Reshaping a minibinder against the shell protein EutM

EutM is a shell protein of the bacterial microcompartment in which ethanolamine is broken down. The site considered here spans a face of its beta sheet, the adjoining loops and a short helix near the C terminus, and it mixes hydrophobic side chains with charged ones.

Target sequence: MSNALGMIETKGLVGAIEAADAMMKAANVSLVGKVQVGGGLITVMVRGDVGAVKAATEAGADAAQRVGEFLSVHVIPRPHSDIEKILPTNL

Starting binder, 89 residues: GLVVSYERISIRKKDDELYEFTVVVKFEDGTRKTLKDHSPASNIEYILDMALIILLSYAENEEDVEELYRLREKLREEMEEILEEILRQ

The two are predicted to dock like this:
Amino acid sequence: MSNALGMIETKGLVGAIEAADAMMKAANVSLVGKVQVGGGLITVMVRGDVGAVKAATEAGADAAQRVGEFLSVHVIPRPHSDIEKILPTNL
Amino acid sequence: GLVVSYERISIRKKDDELYEFTVVVKFEDGTRKTLKDHSPASNIEYILDMALIILLSYAENEEDVEELYRLREKLREEMEEILEEILRQ
């Protein structure tokens, strides 16, 4: 059973919160982590089916852009199970 | 098995705390994948983790996974070398 991964990198906490909120509202995705990258950079990560993750990350990126803090987006449709060793284990 | 190497790494300062990392990897069949992410110079582990997460999606067996972890360490060595040069200037 594939469980896609979506990631949005923002500059600042406000952008990260706006992106996370938009992602959760736009599609049936679960928030799996928030990474403080450093220098005020934050990456928000969601999981769900591929269509949900694509819709969520589109909405999240739009939300982060409205506050001027969007940096990057990644969608990985079929991530390898080893990513569980890399991803944060708690929120 | 998966045969992949990095072809190019570039690091560009975008802001006081913001560096853009570009990694171009090349697969045995000649196809290339460009990975672009951001972090401060003090946290290349984040960049290496992002690259590994993306590249692991190409692994078909445990041998491939092992090769990608070895590539991760080669990327680290090269990135550290490049950053050392950038920060010296």

Every structure and every statement about binding below came from computational prediction, not from experiment. Each variant was made from, and compared with, the best design so far, called the current lead. Changes always refer to binder residues.

The first variant, S39->V, replaced a serine in the binder's third strand that only grazed target V37 and L41. Predicted affinity fell. The valine packed against target V37, but binder D37 and H38 lost contacts with target H74 and E9. The branched side chain may have nudged the strand out of position.

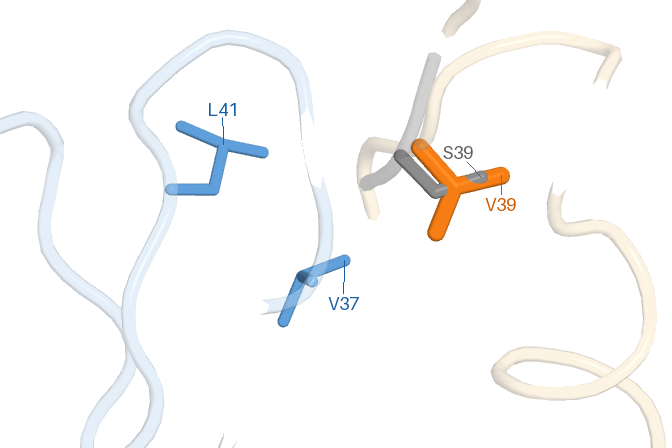
S39->V beside target V37 and L41, with the old side chain gray, the new one orange and target residues blue. Each close-up shows one of several predicted models, with close polar atoms joined by dashes; some don't hold up in repeat predictions, and the text doesn't count them.

S57->D altered a serine in the binder's first helix that lay at the fringe of target I76, R78 and H80. It was predicted to be strongly deleterious, and no reliable complex emerged. A short side chain may hold its charge awkwardly here, although there were no contacts from which to judge.

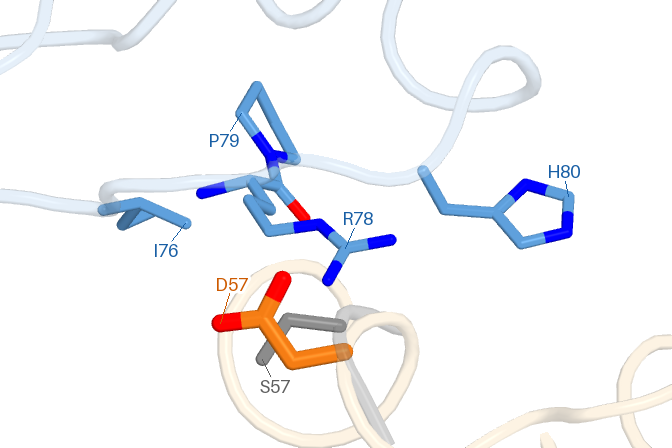
S57->D overlaid on the lead's pose, with target I76, R78, P79 and H80.

L56->F enlarged a neighboring leucine that rested on target H80 and D82. The change was predicted to be neutral and was not kept. The ring reached target I83 and I86 as well, while binder V65 lost target H80, so gain and loss may have canceled.

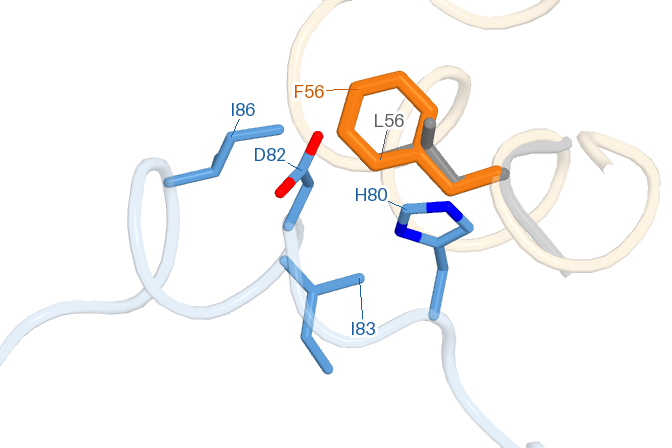
L56->F with target H80, D82, I83 and I86.

D37->T removed a third-strand aspartate that packed and hydrogen-bonded with target H74 but sat near the like charge of target E9. Predicted affinity rose, and this variant became the current lead. The threonine hydrogen-bonded to target E9, binder K36 formed a backbone hydrogen bond to target H74, and binder L18 settled against target K11 and G39. Exchanging repulsion for a hydrogen bond probably accounted for the gain.

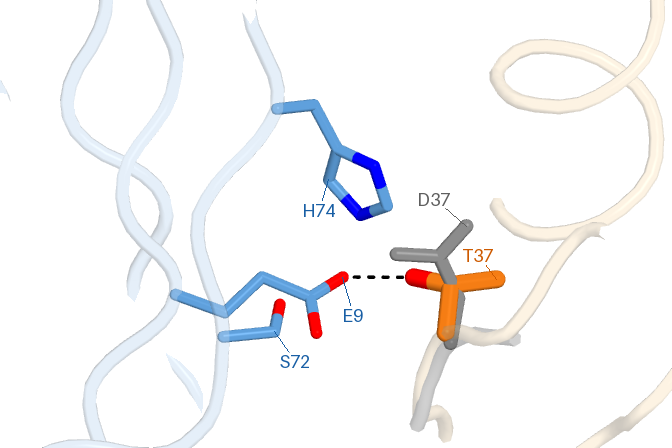
D37->T with target E9, S72 and H74.

Next came H38->Y/D49->N/S57->A/R70->D. Binder H38 had hydrogen-bonded to target E9 and leaned on target L71, D49 had rested on target I86, S57 was peripheral, and R70 had no lasting contact. Predicted affinity was essentially unchanged, and the lead stood. Y38 and N49 preserved the packing, while A57 remained peripheral. Hydrogen bonds from binder positions 36 and 38 disappeared, perhaps offset by a new salt bridge from binder K14 to target E69.

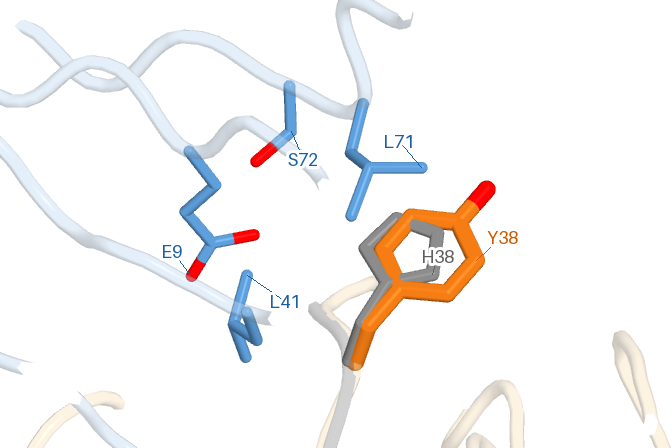
H38->Y with target E9, L41, L71 and S72.

D49->R/L52->K/I53->Y/V65->Y remodeled the binder's helices. The first three residues had packed against target I86, with I53 also on target I83, whereas V65 skimmed target H80 and D82. The set was expected to reduce affinity sharply, and the binder could not be placed with confidence. Long charged side chains and larger rings plausibly suited this hydrophobic patch poorly, but no single change could be blamed.

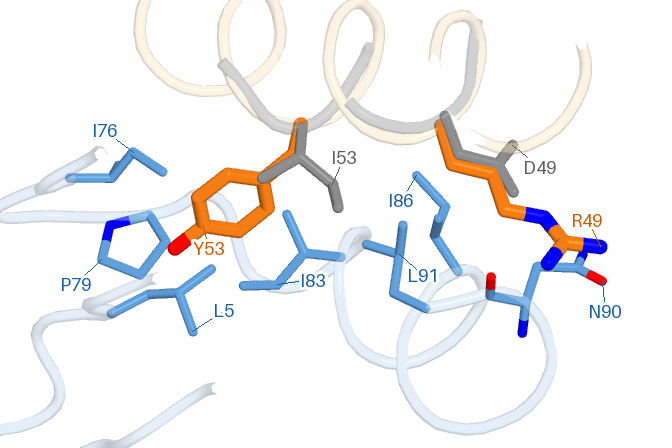
I53->Y and D49->R overlaid on the lead's pose, near target I76, I83 and I86.

D15->Y/P40->Q/A59->N changed three loop residues. D15 had formed a salt bridge with target K11, P40 had lain against target V37 and G38, and A59 had brushed target H80. Predicted affinity fell steeply. Y15 turned to target E69, Q40 hydrogen-bonded to the backbone of target G39, and N59 remained marginal. Binder D16 took over the salt bridge, but E17 and L18 slipped off target G39. Disturbed loop packing, possibly from losing the rigid proline, may have outweighed the new bonds.

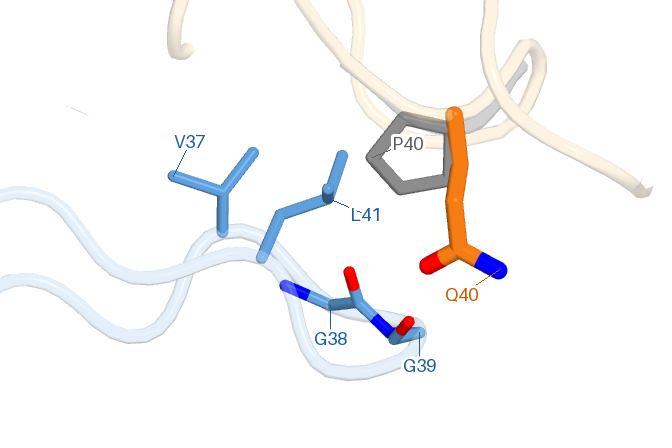
P40->Q with target V37, G38, G39 and L41.

In H38->D/L52->A/I54->L/L56->F, the histidine had engaged target E9 and L71, and the three helix residues had covered target I86, I76, and H80 with D82, respectively. The combination was predicted to be highly deleterious and yielded no dependable pose. L56->F had been tolerated alone, so an acid beside target E9 and reduced cover for target I86 were likelier causes.

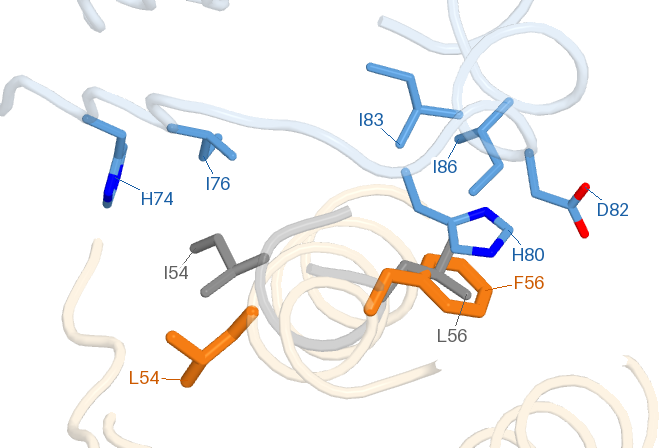
L56->F and I54->L overlaid on the lead's pose, near target H74, I76, H80 and I86.

H38->F changed only that histidine, with its hydrogen bonds to target E9 and its packing on target L71. The predicted effect was neutral, leaving the lead in place. The phenylalanine kept only the packing, and binder K14 paired with target E69, although binder D15 also drew near that acid. The histidine's hydrogen bonds were apparently dispensable.

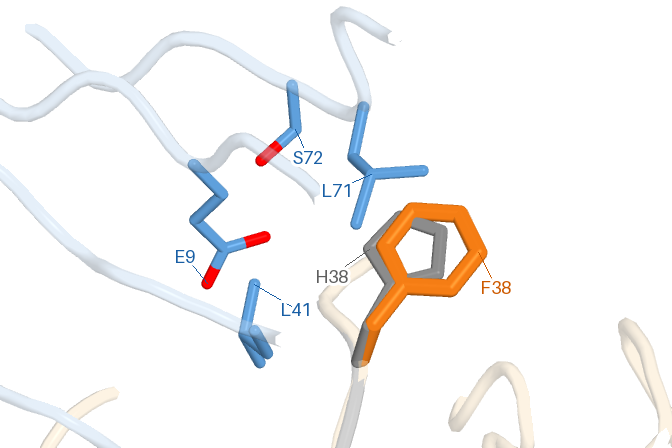
H38->F with target E9, L41, L71 and S72.

D15->F/K36->T/I53->F replaced the salt-bridge partner of target K11, a strand residue whose backbone bonded to target H74, and a helix residue lying on target I83 and I86. This was expected to reduce affinity. F53 additionally reached target L87, but the salt bridge and backbone bond were gone, and binder L18 moved from target K11 and G39 to L71. Those losses may have exceeded the benefit of the larger ring.

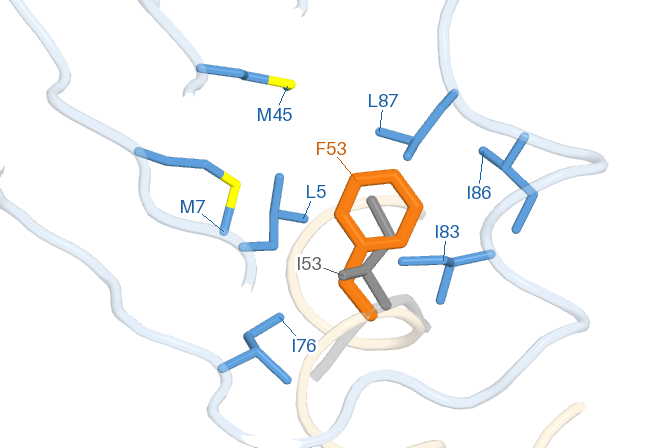
I53->F with target M7, I76, I83, I86 and L87.

E28->G altered a loop residue with no persistent target contact. Predicted affinity held steady, and the change was not adopted. The glycine likewise stayed clear of the target.

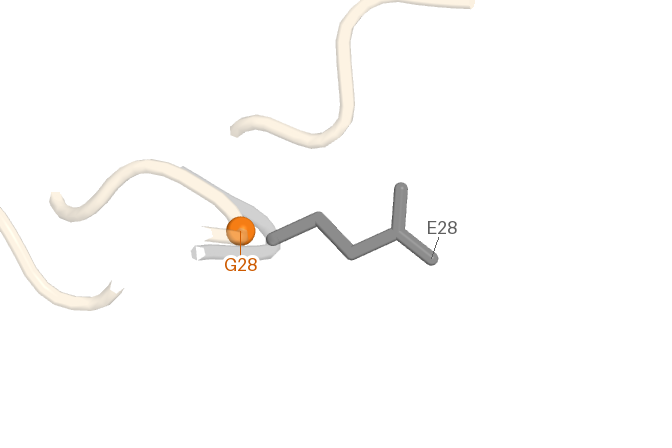
E28->G, with no target residue near enough to be shown.

V23->A/H38->F/D49->N/S57->E combined a second-strand position away from the interface with the histidine at target E9 and L71, the aspartate on target I86, and the peripheral serine. The set was predicted to be beneficial and became the current lead. E57 packed against target I76 and R78 and hydrogen-bonded to the R78 backbone. F38 and N49 retained their packing, binder K14 paired with target E69, and binder Y46 gained target P88. Glutamate may have had the reach that aspartate lacked, but its contribution was not isolated, and an indirect effect of A23 remained possible.

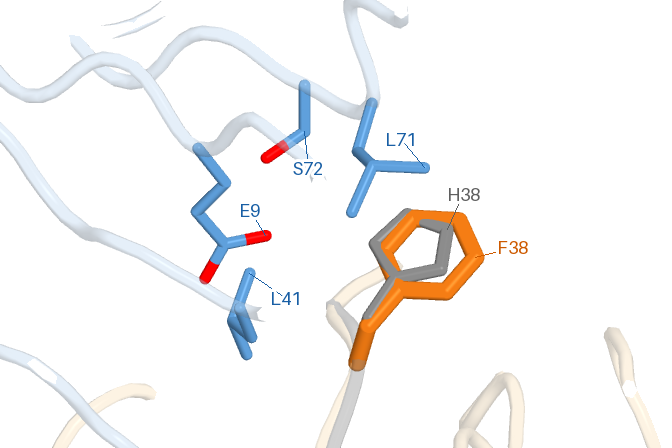
H38->F with target E9, L41, L71 and S72.

K14->Y/T22->V/L35->M exchanged the loop lysine paired with target E69, along with two strand residues that lacked stable target contacts. Predicted affinity rose again, and all three changes were carried forward. Y14 hydrogen-bonded to target E69 and packed on both E69 and L71, while binder I54 and Y69 lost their contacts with target H74 and D82. Tyrosine can offer a hydroxyl and a flat packing surface at once, which may have helped. V22 and M35 stayed off the target but could have influenced the binder's fold.

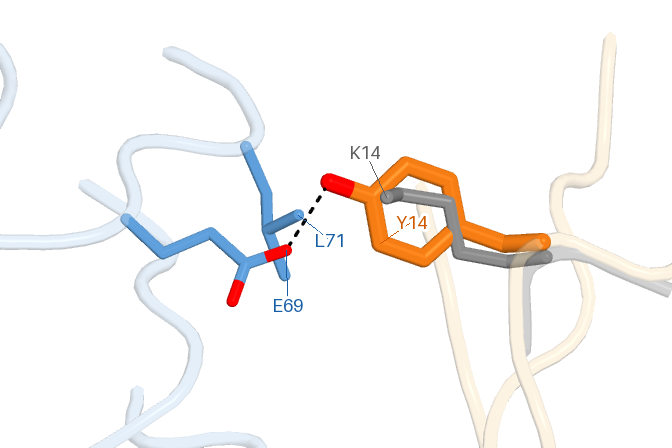
K14->Y with target E69 and L71.

L18->F/Y46->E/L56->F/E57->R involved several parts of the interface. L18 had touched target K11, G39 and L41. Y46, in the first helix, had hydrogen-bonded to target E9 and T43 and packed on target V37, L41 and P88. L56 had met target H80, and E57 target I76 and R78. Predicted affinity dropped drastically, with no credible complex. Losing the well-connected tyrosine, and placing an acid near target E9 and a base near target R78, could each have contributed.

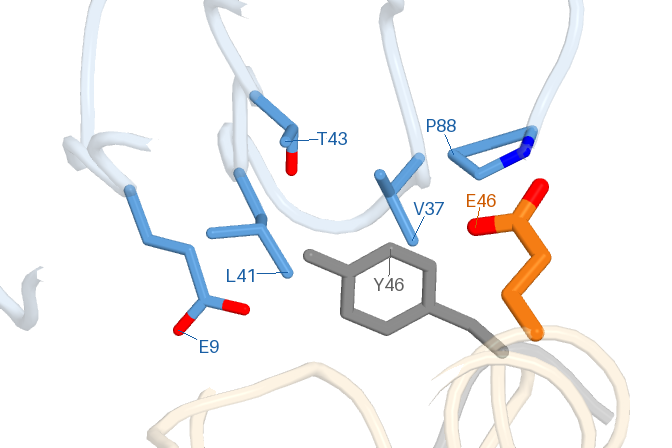
Y46->E overlaid on the lead's pose, with target E9, V37, L41, T43 and P88.

E17->L/N49->F/E57->Q replaced a loop glutamate that formed a salt bridge with target K11 and touched target G39, the asparagine on target I86, and the glutamate at target I76 and R78. The variant was predicted to be severely deleterious. F49 spread over target M45, I86, L87 and L91, but L17 kept only target G39 and Q57 only target I76. Added hydrophobic contact seemingly could not repay the lost polar interactions, and the ring may have displaced its neighbors.

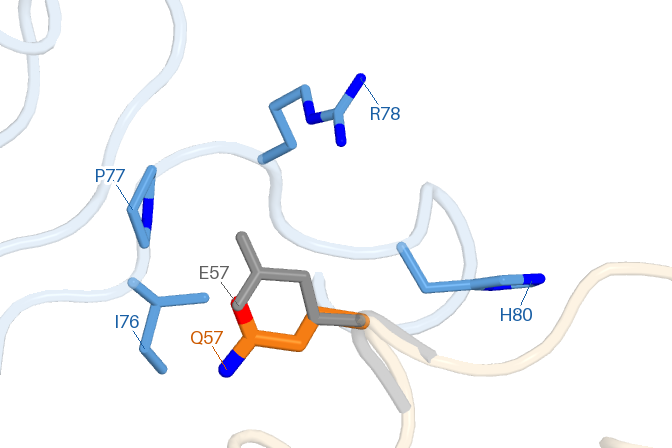
E57->Q with target I76, P77, R78 and H80.

Y14->F/E57->S/E66->R removed the hydroxyl bonded to target E69, the glutamate engaging target I76 and R78, and a second-helix acid with no regular contact. These changes were expected to reduce affinity. F14 held only target L71, S57 was peripheral once more, and binder N49 left target I86. The result was consistent with roles for Y14 and E57, without separating them.

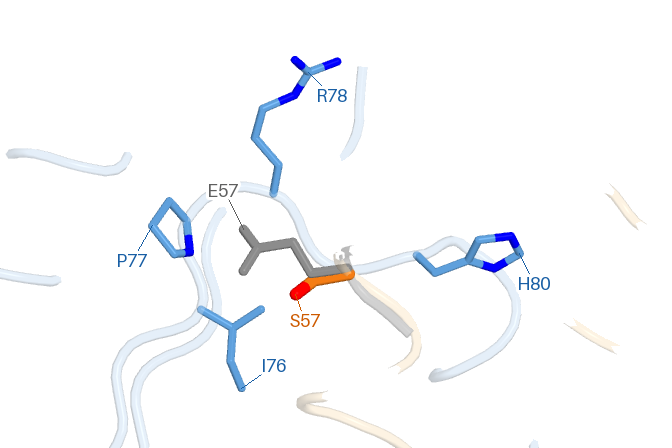
E57->S with target I76, P77, R78 and H80.

F27->Y added a hydroxyl to a second-strand residue that made no sustained contact with the target. Predicted affinity fell. The tyrosine also stayed off the target, and binder I53 gained target I76, so the contacts did not explain the decline.

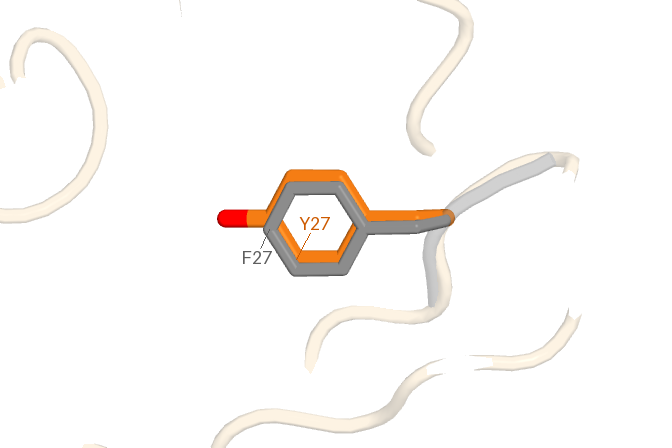
F27->Y, with no target residue within drawing range.

L18->I/F38->N/N49->K/E57->D changed the leucine on target K11, G39 and L41, the ring on target L71, the asparagine on target I86, and the glutamate at target I76 and R78. A large fall in predicted affinity followed. Yet I18 and K49 kept their partners, N38 hydrogen-bonded to target E9, and D57 still bonded to the target R78 backbone. Packing was lost between D57 and target R78, binder Y14 and target E69, and binder D15 and target K11. Poorer packing may have contributed, but it did not readily explain so large an effect.

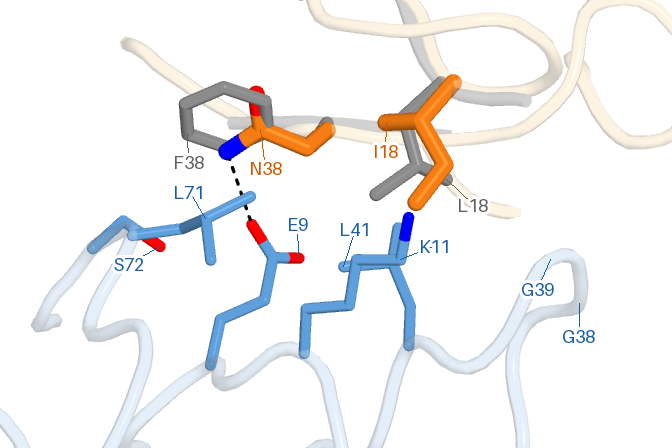
L18->I and F38->N with target E9, K11, G39, L41 and L71.

The best design overall therefore carried K14->Y/T22->V/V23->A/L35->M/D37->T/H38->F/D49->N/S57->E. Its predicted affinity was far above that of the starting binder, and its interface was modeled with confidence.

Final binder: GLVVSYERISIRKYDDELYEFVAVVKFEDGTRKTMKTFSPASNIEYILNMALIILLEYAENEEDVEELYRLREKLREEMEEILEEILRQ

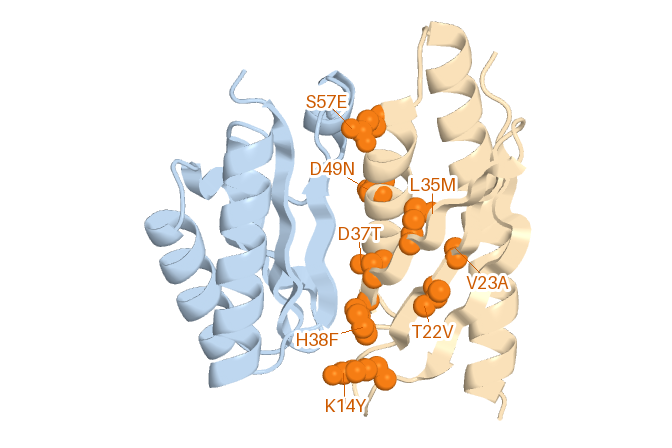
The final complex, with the target pale blue, the binder pale orange and side chains that differ from the start as orange spheres.

Taken together, the predictions favored a hydrophobic center bordered by well-matched polar groups. Binder Y46, M50, L52, I53 and L56 covered the surface running from target V37 and M7 to H80, I83 and I86, with Y46 also bonding to target E9 and T43. Enlarging positions 49, 53 or 56 added contacts, but no variant that did so improved predicted affinity. The clearest preference was for a neutral hydrogen-bonding residue, threonine, at binder position 37 beside target E9. Position 38 accepted histidine or another aromatic ring against target L71.

On evidence from combined changes, the predictions also favored tyrosine at binder position 14 for target E69 and L71, acids at 15 and 17 for target K11, leucine at 18, proline at 40, and glutamate at 57 for target I76 and R78. They argued against acids near target E9, aspartate at binder position 57, valine at 39 and tyrosine at 27, and, less certainly, against long basic side chains facing target I86.